# Fitting an antibody Fv to a RelE/ParE family toxin

The surface covered here ran from one face of a helix, through the loop after it, and onto neighboring strands, mixing exposed aromatic side chains with charged ones. It belongs to a type II toxin-antitoxin system RelE/ParE family toxin from Sphingomonas adhaesiva.

Target: MYRDGLERHGVDQAEAYAAGFWETVAFLADFPRAARLRQEVDPPVRAHPYRSHLIVYEIEEDGIAILRIPHAREVWAAD

Starting Fv: VH: EVQLVQSGAEVKKPGESLKISCKGSGYTFTNSYIGWVRQMPGKGLEWMGFIYPEDSKTNYAPSFQGQVTISADKSISTAYLQWSSLKASDTAMYYCARQDVEEPYPYYDSWGQGTLVTVSS VL: DIQMTQSPSSLSASVGDRVTITCRASQSINDFLAWYQQKPGKAPKLLIYAASSLQSGVPSRFSGSGSGTDFTLTISSLQPEDFATYYCQQLHSYFYTFGQGTKVEIK

Backbone model:
Amino acid sequence: MYRDGLERHGVDQAEAYAAGFWETVAFLADFPRAARLRQEVDPPVRAHPYRSHLIVYEIEEDGIAILRIPHAREVWAAD
Amino acid sequence: EVQLVQSGAEVKKPGESLKISCKGSGYTFTNSYIGWVRQMPGKGLEWMGFIYPEDSKTNYAPSFQGQVTISADKSISTAYLQWSSLKASDTAMYYCARQDVEEPYPYYDSWGQGTLVTVSS
Amino acid sequence: DIQMTQSPSSLSASVGDRVTITCRASQSINDFLAWYQQKPGKAPKLLIYAASSLQSGVPSRFSGSGSGTDFTLTISSLQPEDFATYYCQQLHSYFYTFGQGTKVEIK
């Protein structure tokens, strides 16, 4: 019973994290110019935090192209 | 200089329709999101939603989805906020605000002067 | 959606006082936070963006700090023109939520 509750709780949190991530990606695909513009790189890219990660992407004709998703704890401070 | 100029105050009755405007000048209008913010008498600021005028794509706060329509006419650099049937609870000051898509961070750097909408019998 | 809680809801202060206003997000918004000043009958005015960056033309007595969930607006030496209501706003995701506001009144 106790172990089942912990396992179910962990699955529920993982599902919420994943749902929130895809909601954030959908937001960026819908409004790609709302996120931070990193002009210090060439070509410039957009970067948007989600929890402990940073979604780094470029704007394309029909949406976005995700380039990488690094861990965000210290990266935004170095920008 | 960047300016957002809103249409004048409105006095309406419940059930009437209304469309208020926000005209941008001094910048490329399609290089921004235009947001709408409600302030009920004596209350704080409430974010209603925004539009990207270039493609007319809209984003609404959940409590305003289906209650108002945000639109834009990029050919005249104007955004709109519209009600099909006003309620007394729509009495408020309405602001438009600009988010420049060329800035590194989102924020509202320019605001319209506000449009007071009064809905009473 | 992300809730923003400001504290205090109001305060009384004298000219020259150091004033601190806090804003807490219900989940991390990184540094996607702005501060606005509103005087009665006027539109809001941007003070601080990206949590700590001072908008052009805003006096240096205004400063912002914080990241993640806890943010602070500080007025180092309150001036007569600073008596107003202050709002934080998160711009991290779909719904750009405002805090409920903090009214700064003359003592």

All structures, and all verdicts on whether binding rose, fell or held, came from computation rather than measurement. H: and L: mark the binder's heavy and light chains, numbered sequentially along each chain, and residues without a prefix are the target's. Each trial was built on and compared with the baseline, the best design up to that point. The first baseline was the starting Fv, which could not be placed on the target with confidence.

## CDR-L3 and CDR-H3

Trial 1, L:Y94R in CDR-L3, was predicted to boost binding greatly and became the baseline. The Fv now settled against the target, with the arginine forming a salt bridge to D30, hydrogen bonding to the A26 backbone and lying against F27. Arginine probably suited this helix because its long stem can cover a ring while its charged tip reaches both an acid and a backbone carbonyl.

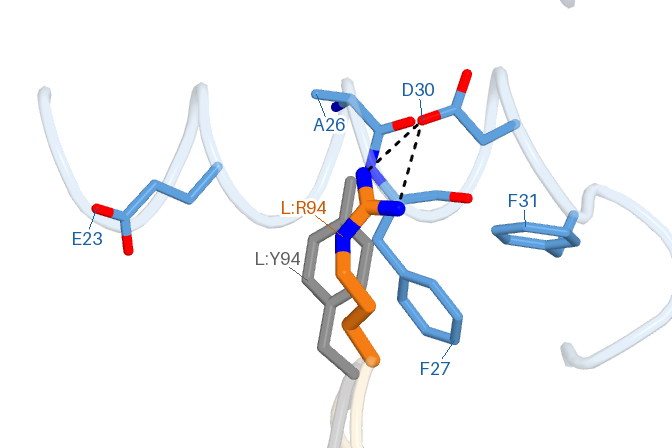
L:Y94R beside A26, F27, D30 and F31, with the old side chain in gray, the new one in orange and target residues in blue. In every panel, a dashed line is a polar contact in that particular model; the text counts only contacts that most of the models share.

Trial 2, H:P104W in CDR-H3, gave a large predicted loss. The proline's backbone had hydrogen bonded to that of L37, whereas the variant had no reliable pose. Trading a small, rigid residue for a bulky one may have disturbed the loop's shape.

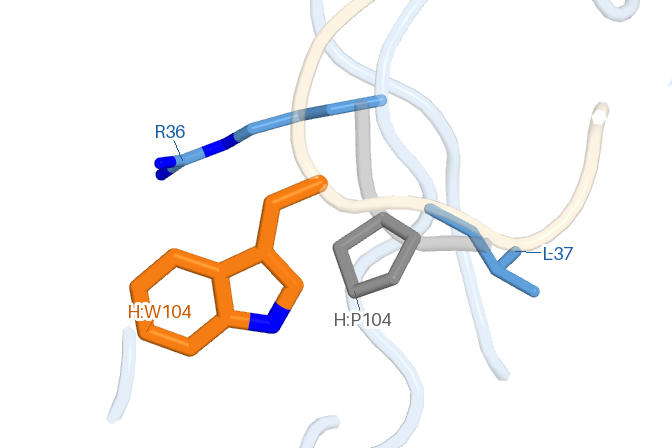
H:P104W near R36 and L37.

Trial 3, H:E103Q next door, left predicted binding essentially unchanged and was not kept. Both side chains only grazed L37, so the charge apparently mattered little.

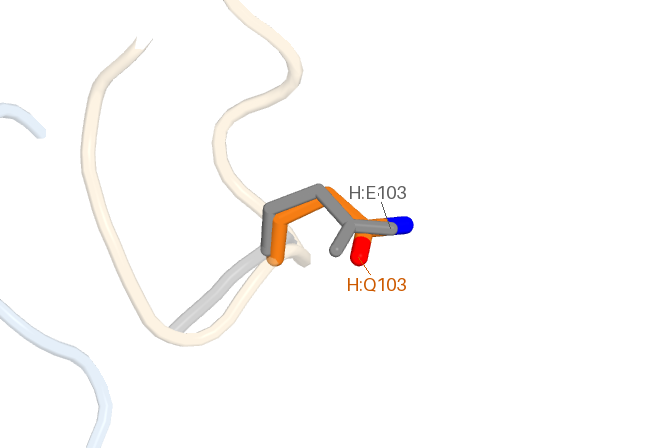
H:E103Q, with no target residue close enough to draw.

In trial 4, H:Y105V + L:R94K underperformed in silico. In CDR-H3, valine still leaned on R36 but lacked the tyrosine's hydrogen bond to it. Lysine kept the F27 contact and lost those to A26 and D30, so positive charge alone did not reproduce the arginine's interactions. A new salt bridge from L:D31 to R36 did not compensate, and either mutation could have caused the loss.

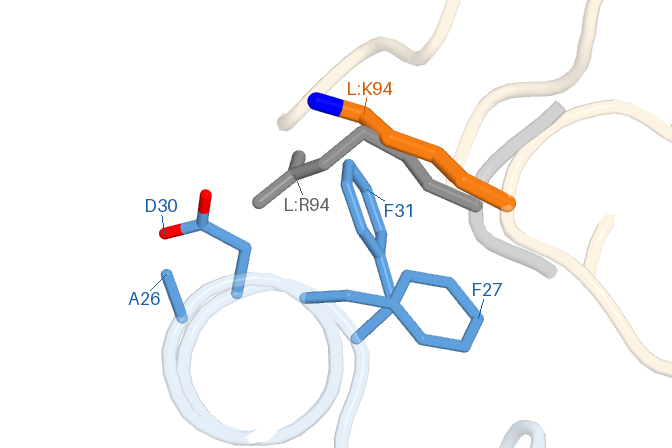
L:R94K beside A26, F27, D30 and F31.

## Around F31 and R36

With H:F50W in CDR-H2, trial 5 was expected to be a much weaker binder. The phenylalanine had rested against F31, and with tryptophan no dependable pose emerged. The larger ring may not have fit.

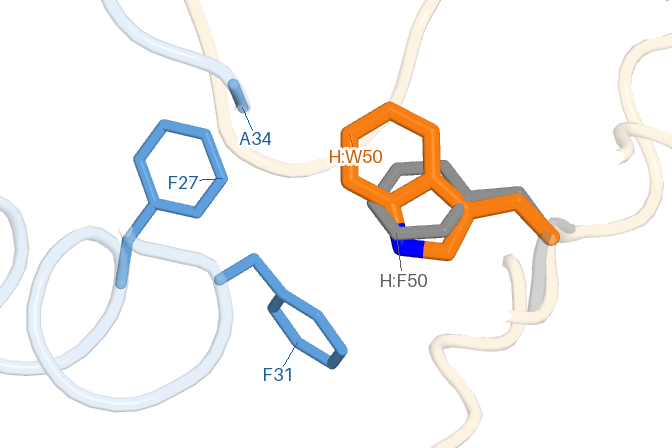
H:F50W, overlaid on the baseline pose, near F27, F31 and A34.

Trial 6, H:F50W + L:Y96F, also underperformed badly in silico. L:Y96 in CDR-L3 had only brushed A34, and removing its hydroxyl did not restore a confident placement. Since H:F50W had done comparable damage alone, this said little about L:Y96F.

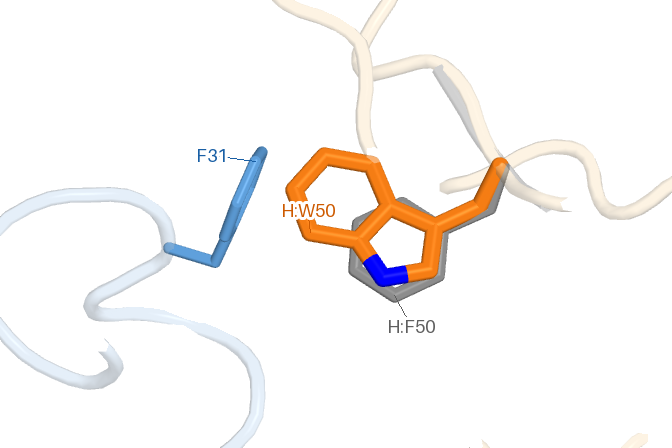
H:F50W, overlaid on the baseline pose, next to F31.

Trial 7, H:Y105E, produced a predicted gain and joined L:Y94R in the baseline. Glutamate stayed packed against R36 and replaced the tyrosine's hydrogen bond with a salt bridge, while L:D31 also paired with R36. That second pairing had appeared with valine in trial 4 too, so removing the ring may have let it form. Glutamate additionally offered the arginine a complementary charge.

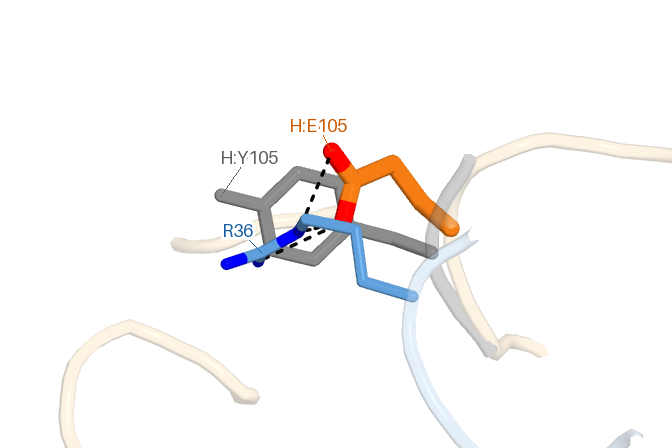
H:Y105E beside R36.

## The F31–A34 loop and the CDR-L1 edge

In trial 8, H:Y33Q + L:R94Q was predicted to diminish binding sharply. H:Y33 in CDR-H1 had hydrogen bonded to the backbone of F31 and R33 and packed against both, as well as A34. Glutamine held no lasting contact there. At L:94, glutamine touched F27 but gave up A26 and D30, and H:K57 lost its hold on D30 too. With both sites disrupted, the blame could not be divided.

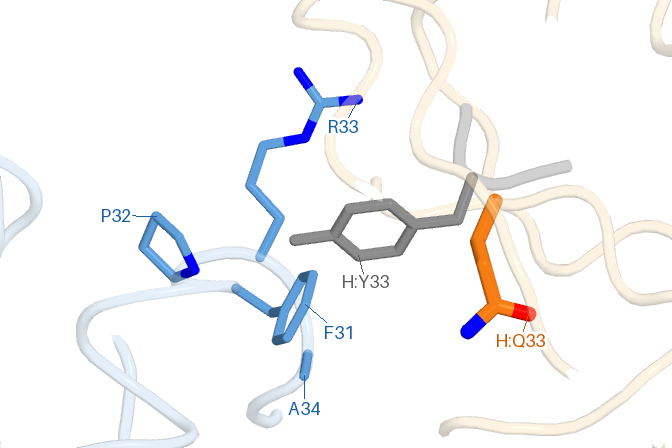
H:Y33Q beside F31, P32, R33 and A34.

Trial 9, L:N30L in CDR-L1, brought a steep predicted loss. Asparagine had sat against P49, whereas leucine reached A72. Elsewhere, H:Y52 left R33 for F31, L:F32 lost H48, and H:F50 and H:N59 picked up F27. Such distant changes suggested that the whole Fv had shifted into a less favorable fit.

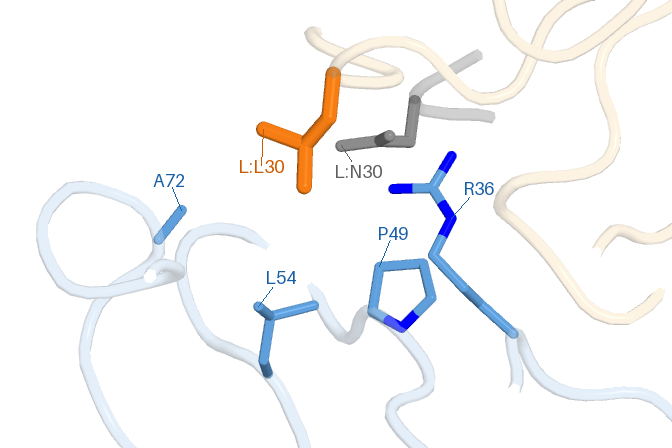
L:N30L among R36, P49, L54 and A72.

Trial 10, H:Y33W, fell far below the baseline in silico. The tyrosine's contacts with F31, R33 and A34 gave way to an uncertain pose. Being aromatic was apparently not enough, perhaps because tryptophan is wider and lacks the hydroxyl.

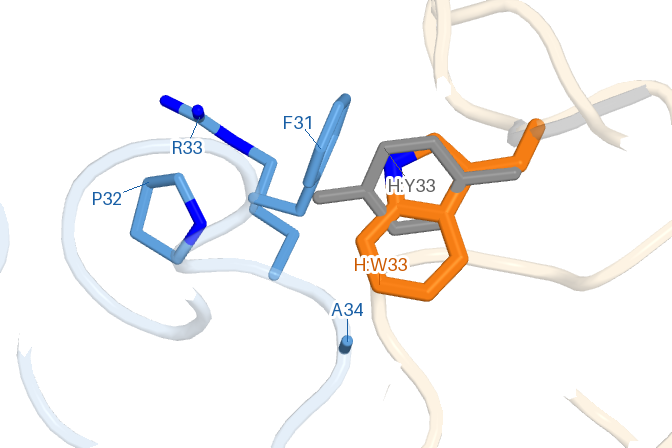
H:Y33W, overlaid on the baseline pose, near F31, P32, R33 and A34.

For trial 11, H:Y52K in CDR-H2, the result was a predicted loss. Tyrosine had packed on R33 and hydrogen bonded to it. Lysine, possibly repelled by the like charge, turned to F31 and the D30 backbone. H:E102 gained a salt bridge to R33, and H:F50 and H:N59 reached F27. However, H:Y33 lost its bond to the F31 backbone, H:V101 its bond to R46, and L:N30 its contact with P49.

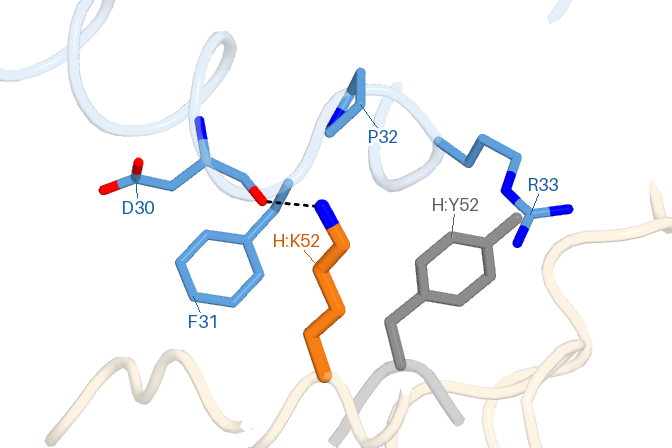
H:Y52K beside D30, F31, P32 and R33.

With L:F32D in CDR-L1, trial 12 was expected to be a weaker binder. The ring had spanned R36, H48 and P49, while aspartate made only a salt bridge to R36. L:H92 now packed on P49 but no longer hydrogen bonded to its backbone. R36 already had acidic partners, so another was probably a poor trade for nonpolar coverage.

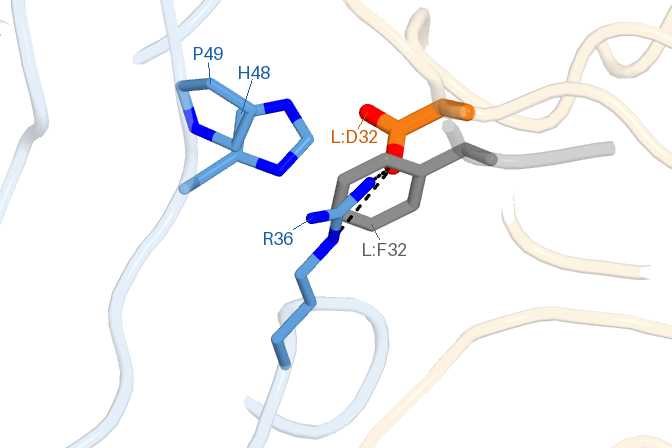
L:F32D beside R36, H48 and P49.

Trial 13, H:Y33R, was predicted to diminish binding severely. The variant could not be placed reliably, leaving no counterpart to the tyrosine's contacts along the loop. Charge repulsion from R33 may have contributed, but neutral replacements had also fared badly, which pointed to the tyrosine's particular shape and hydroxyl.

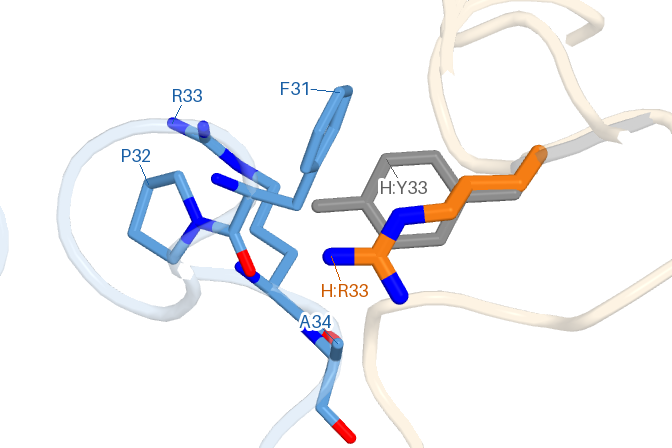
H:Y33R, overlaid on the baseline pose, near F31, P32, R33 and A34.

## CDR-L1 and CDR-H3 along the strands

Trial 14, L:F32Y, performed on a par with the baseline in silico and was not adopted. Tyrosine kept R36 and P49 but not H48, and L:R94 lost its bond to the A26 backbone. The hydroxyl seemed tolerated without adding anything.

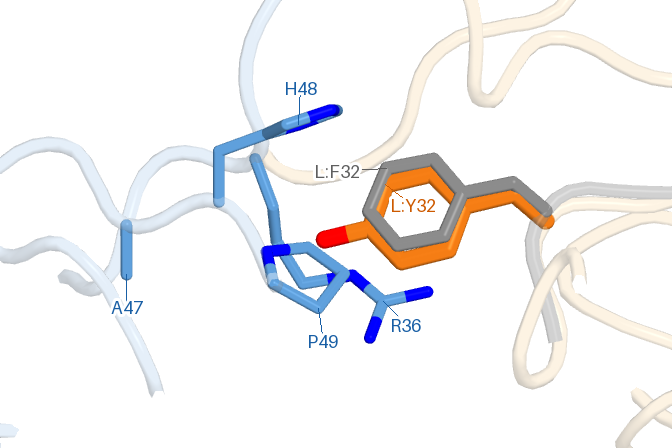
L:F32Y beside R36, A47, H48 and P49.

Trial 15, L:D31A in CDR-L1, caused a large predicted loss. The salt bridge to R36 disappeared, alanine found no steady partner, and a new bond from H:Y33 to the A34 backbone did not make up for it. In this baseline, the aspartate's charge appeared important.

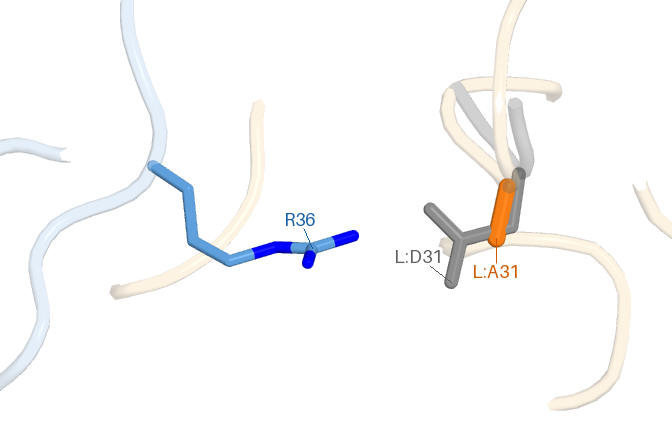
L:D31A near R36.

In trial 16, H:V101D + L:N30E was expected to be a far weaker binder. H:V101 in CDR-H3 had packed on R33 and hydrogen bonded through its backbone to R46, and L:N30 had touched P49. The variant had no trustworthy pose. Acids may be costly where neutral residues pack closely, even near arginines, though neither mutation was tested alone.

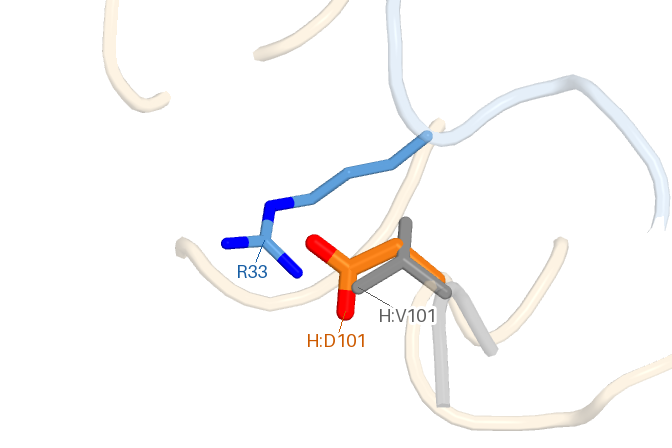
H:V101D near R33.

Trial 17, H:P106I + L:F32M, outperformed the baseline in silico and replaced it. In CDR-H3, the proline had just skimmed A34, and isoleucine made no persistent contact. Methionine kept H48 and P49 but released R36. H:P104 exchanged its backbone bond with L37 for packing along A34, A35 and R36, and the L:D31 salt bridge disappeared. Removing a proline may have let the loop resettle, or flexible methionine may have made room, but the two effects were not separated.

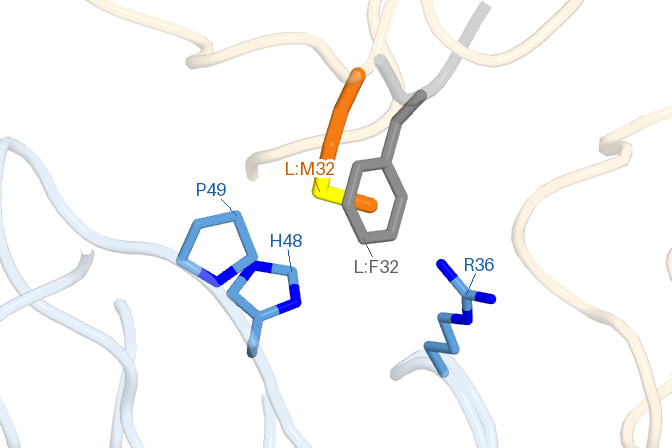
L:F32M beside R36, H48 and P49.

## The assembled interface

The trial 17 design was the best overall, carrying L:Y94R + H:Y105E + H:P106I + L:F32M. It had a confidently modelled interface and was expected to be a much stronger binder than the starting Fv.

Final Fv: VH: EVQLVQSGAEVKKPGESLKISCKGSGYTFTNSYIGWVRQMPGKGLEWMGFIYPEDSKTNYAPSFQGQVTISADKSISTAYLQWSSLKASDTAMYYCARQDVEEPEIYYDSWGQGTLVTVSS VL: DIQMTQSPSSLSASVGDRVTITCRASQSINDMLAWYQQKPGKAPKLLIYAASSLQSGVPSRFSGSGSGTDFTLTISSLQPEDFATYYCQQLHSRFYTFGQGTKVEIK

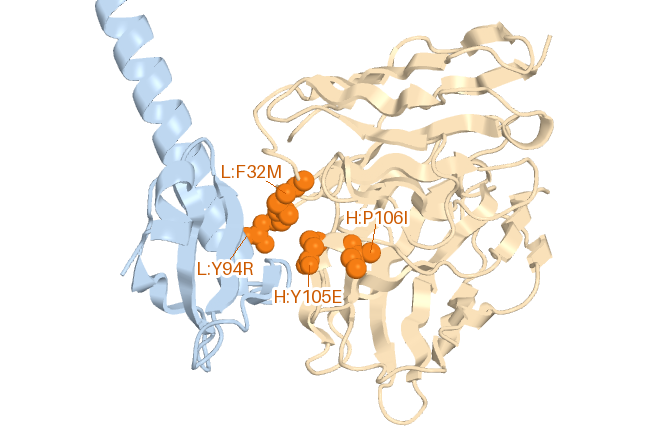
The whole final complex, with the target in pale blue, the binder in pale orange and side chains that differ from the start as orange spheres.

On the helix, the predictions favored arginine at L:94 to engage A26, F27 and D30 together, supported by H:K57 on D30 and L:Y96 on F27. Along the loop, they favored tyrosine at H:33 for backbone hydrogen bonds and packing, phenylalanine at H:50 against F31, and tyrosine at H:52 against R33, where H:V101 also packed.

At R36, they favored glutamate at H:105, with proline kept at H:104. Aspartate at L:31 was worth retaining, although the final design did without its salt bridge. Over H48 and P49, they favored a sizable uncharged side chain at L:32, flanked by L:N30 and L:H92, which both hydrogen bonded to the target's backbone.

The predictions argued against tryptophan at H:33, H:50 or H:104, leucine at L:30, and basic residues at H:33 or H:52. Acids were favored where they paired with R36 while preserving packing, and disfavored at L:32, where the salt bridge came at the expense of covering H48 and P49.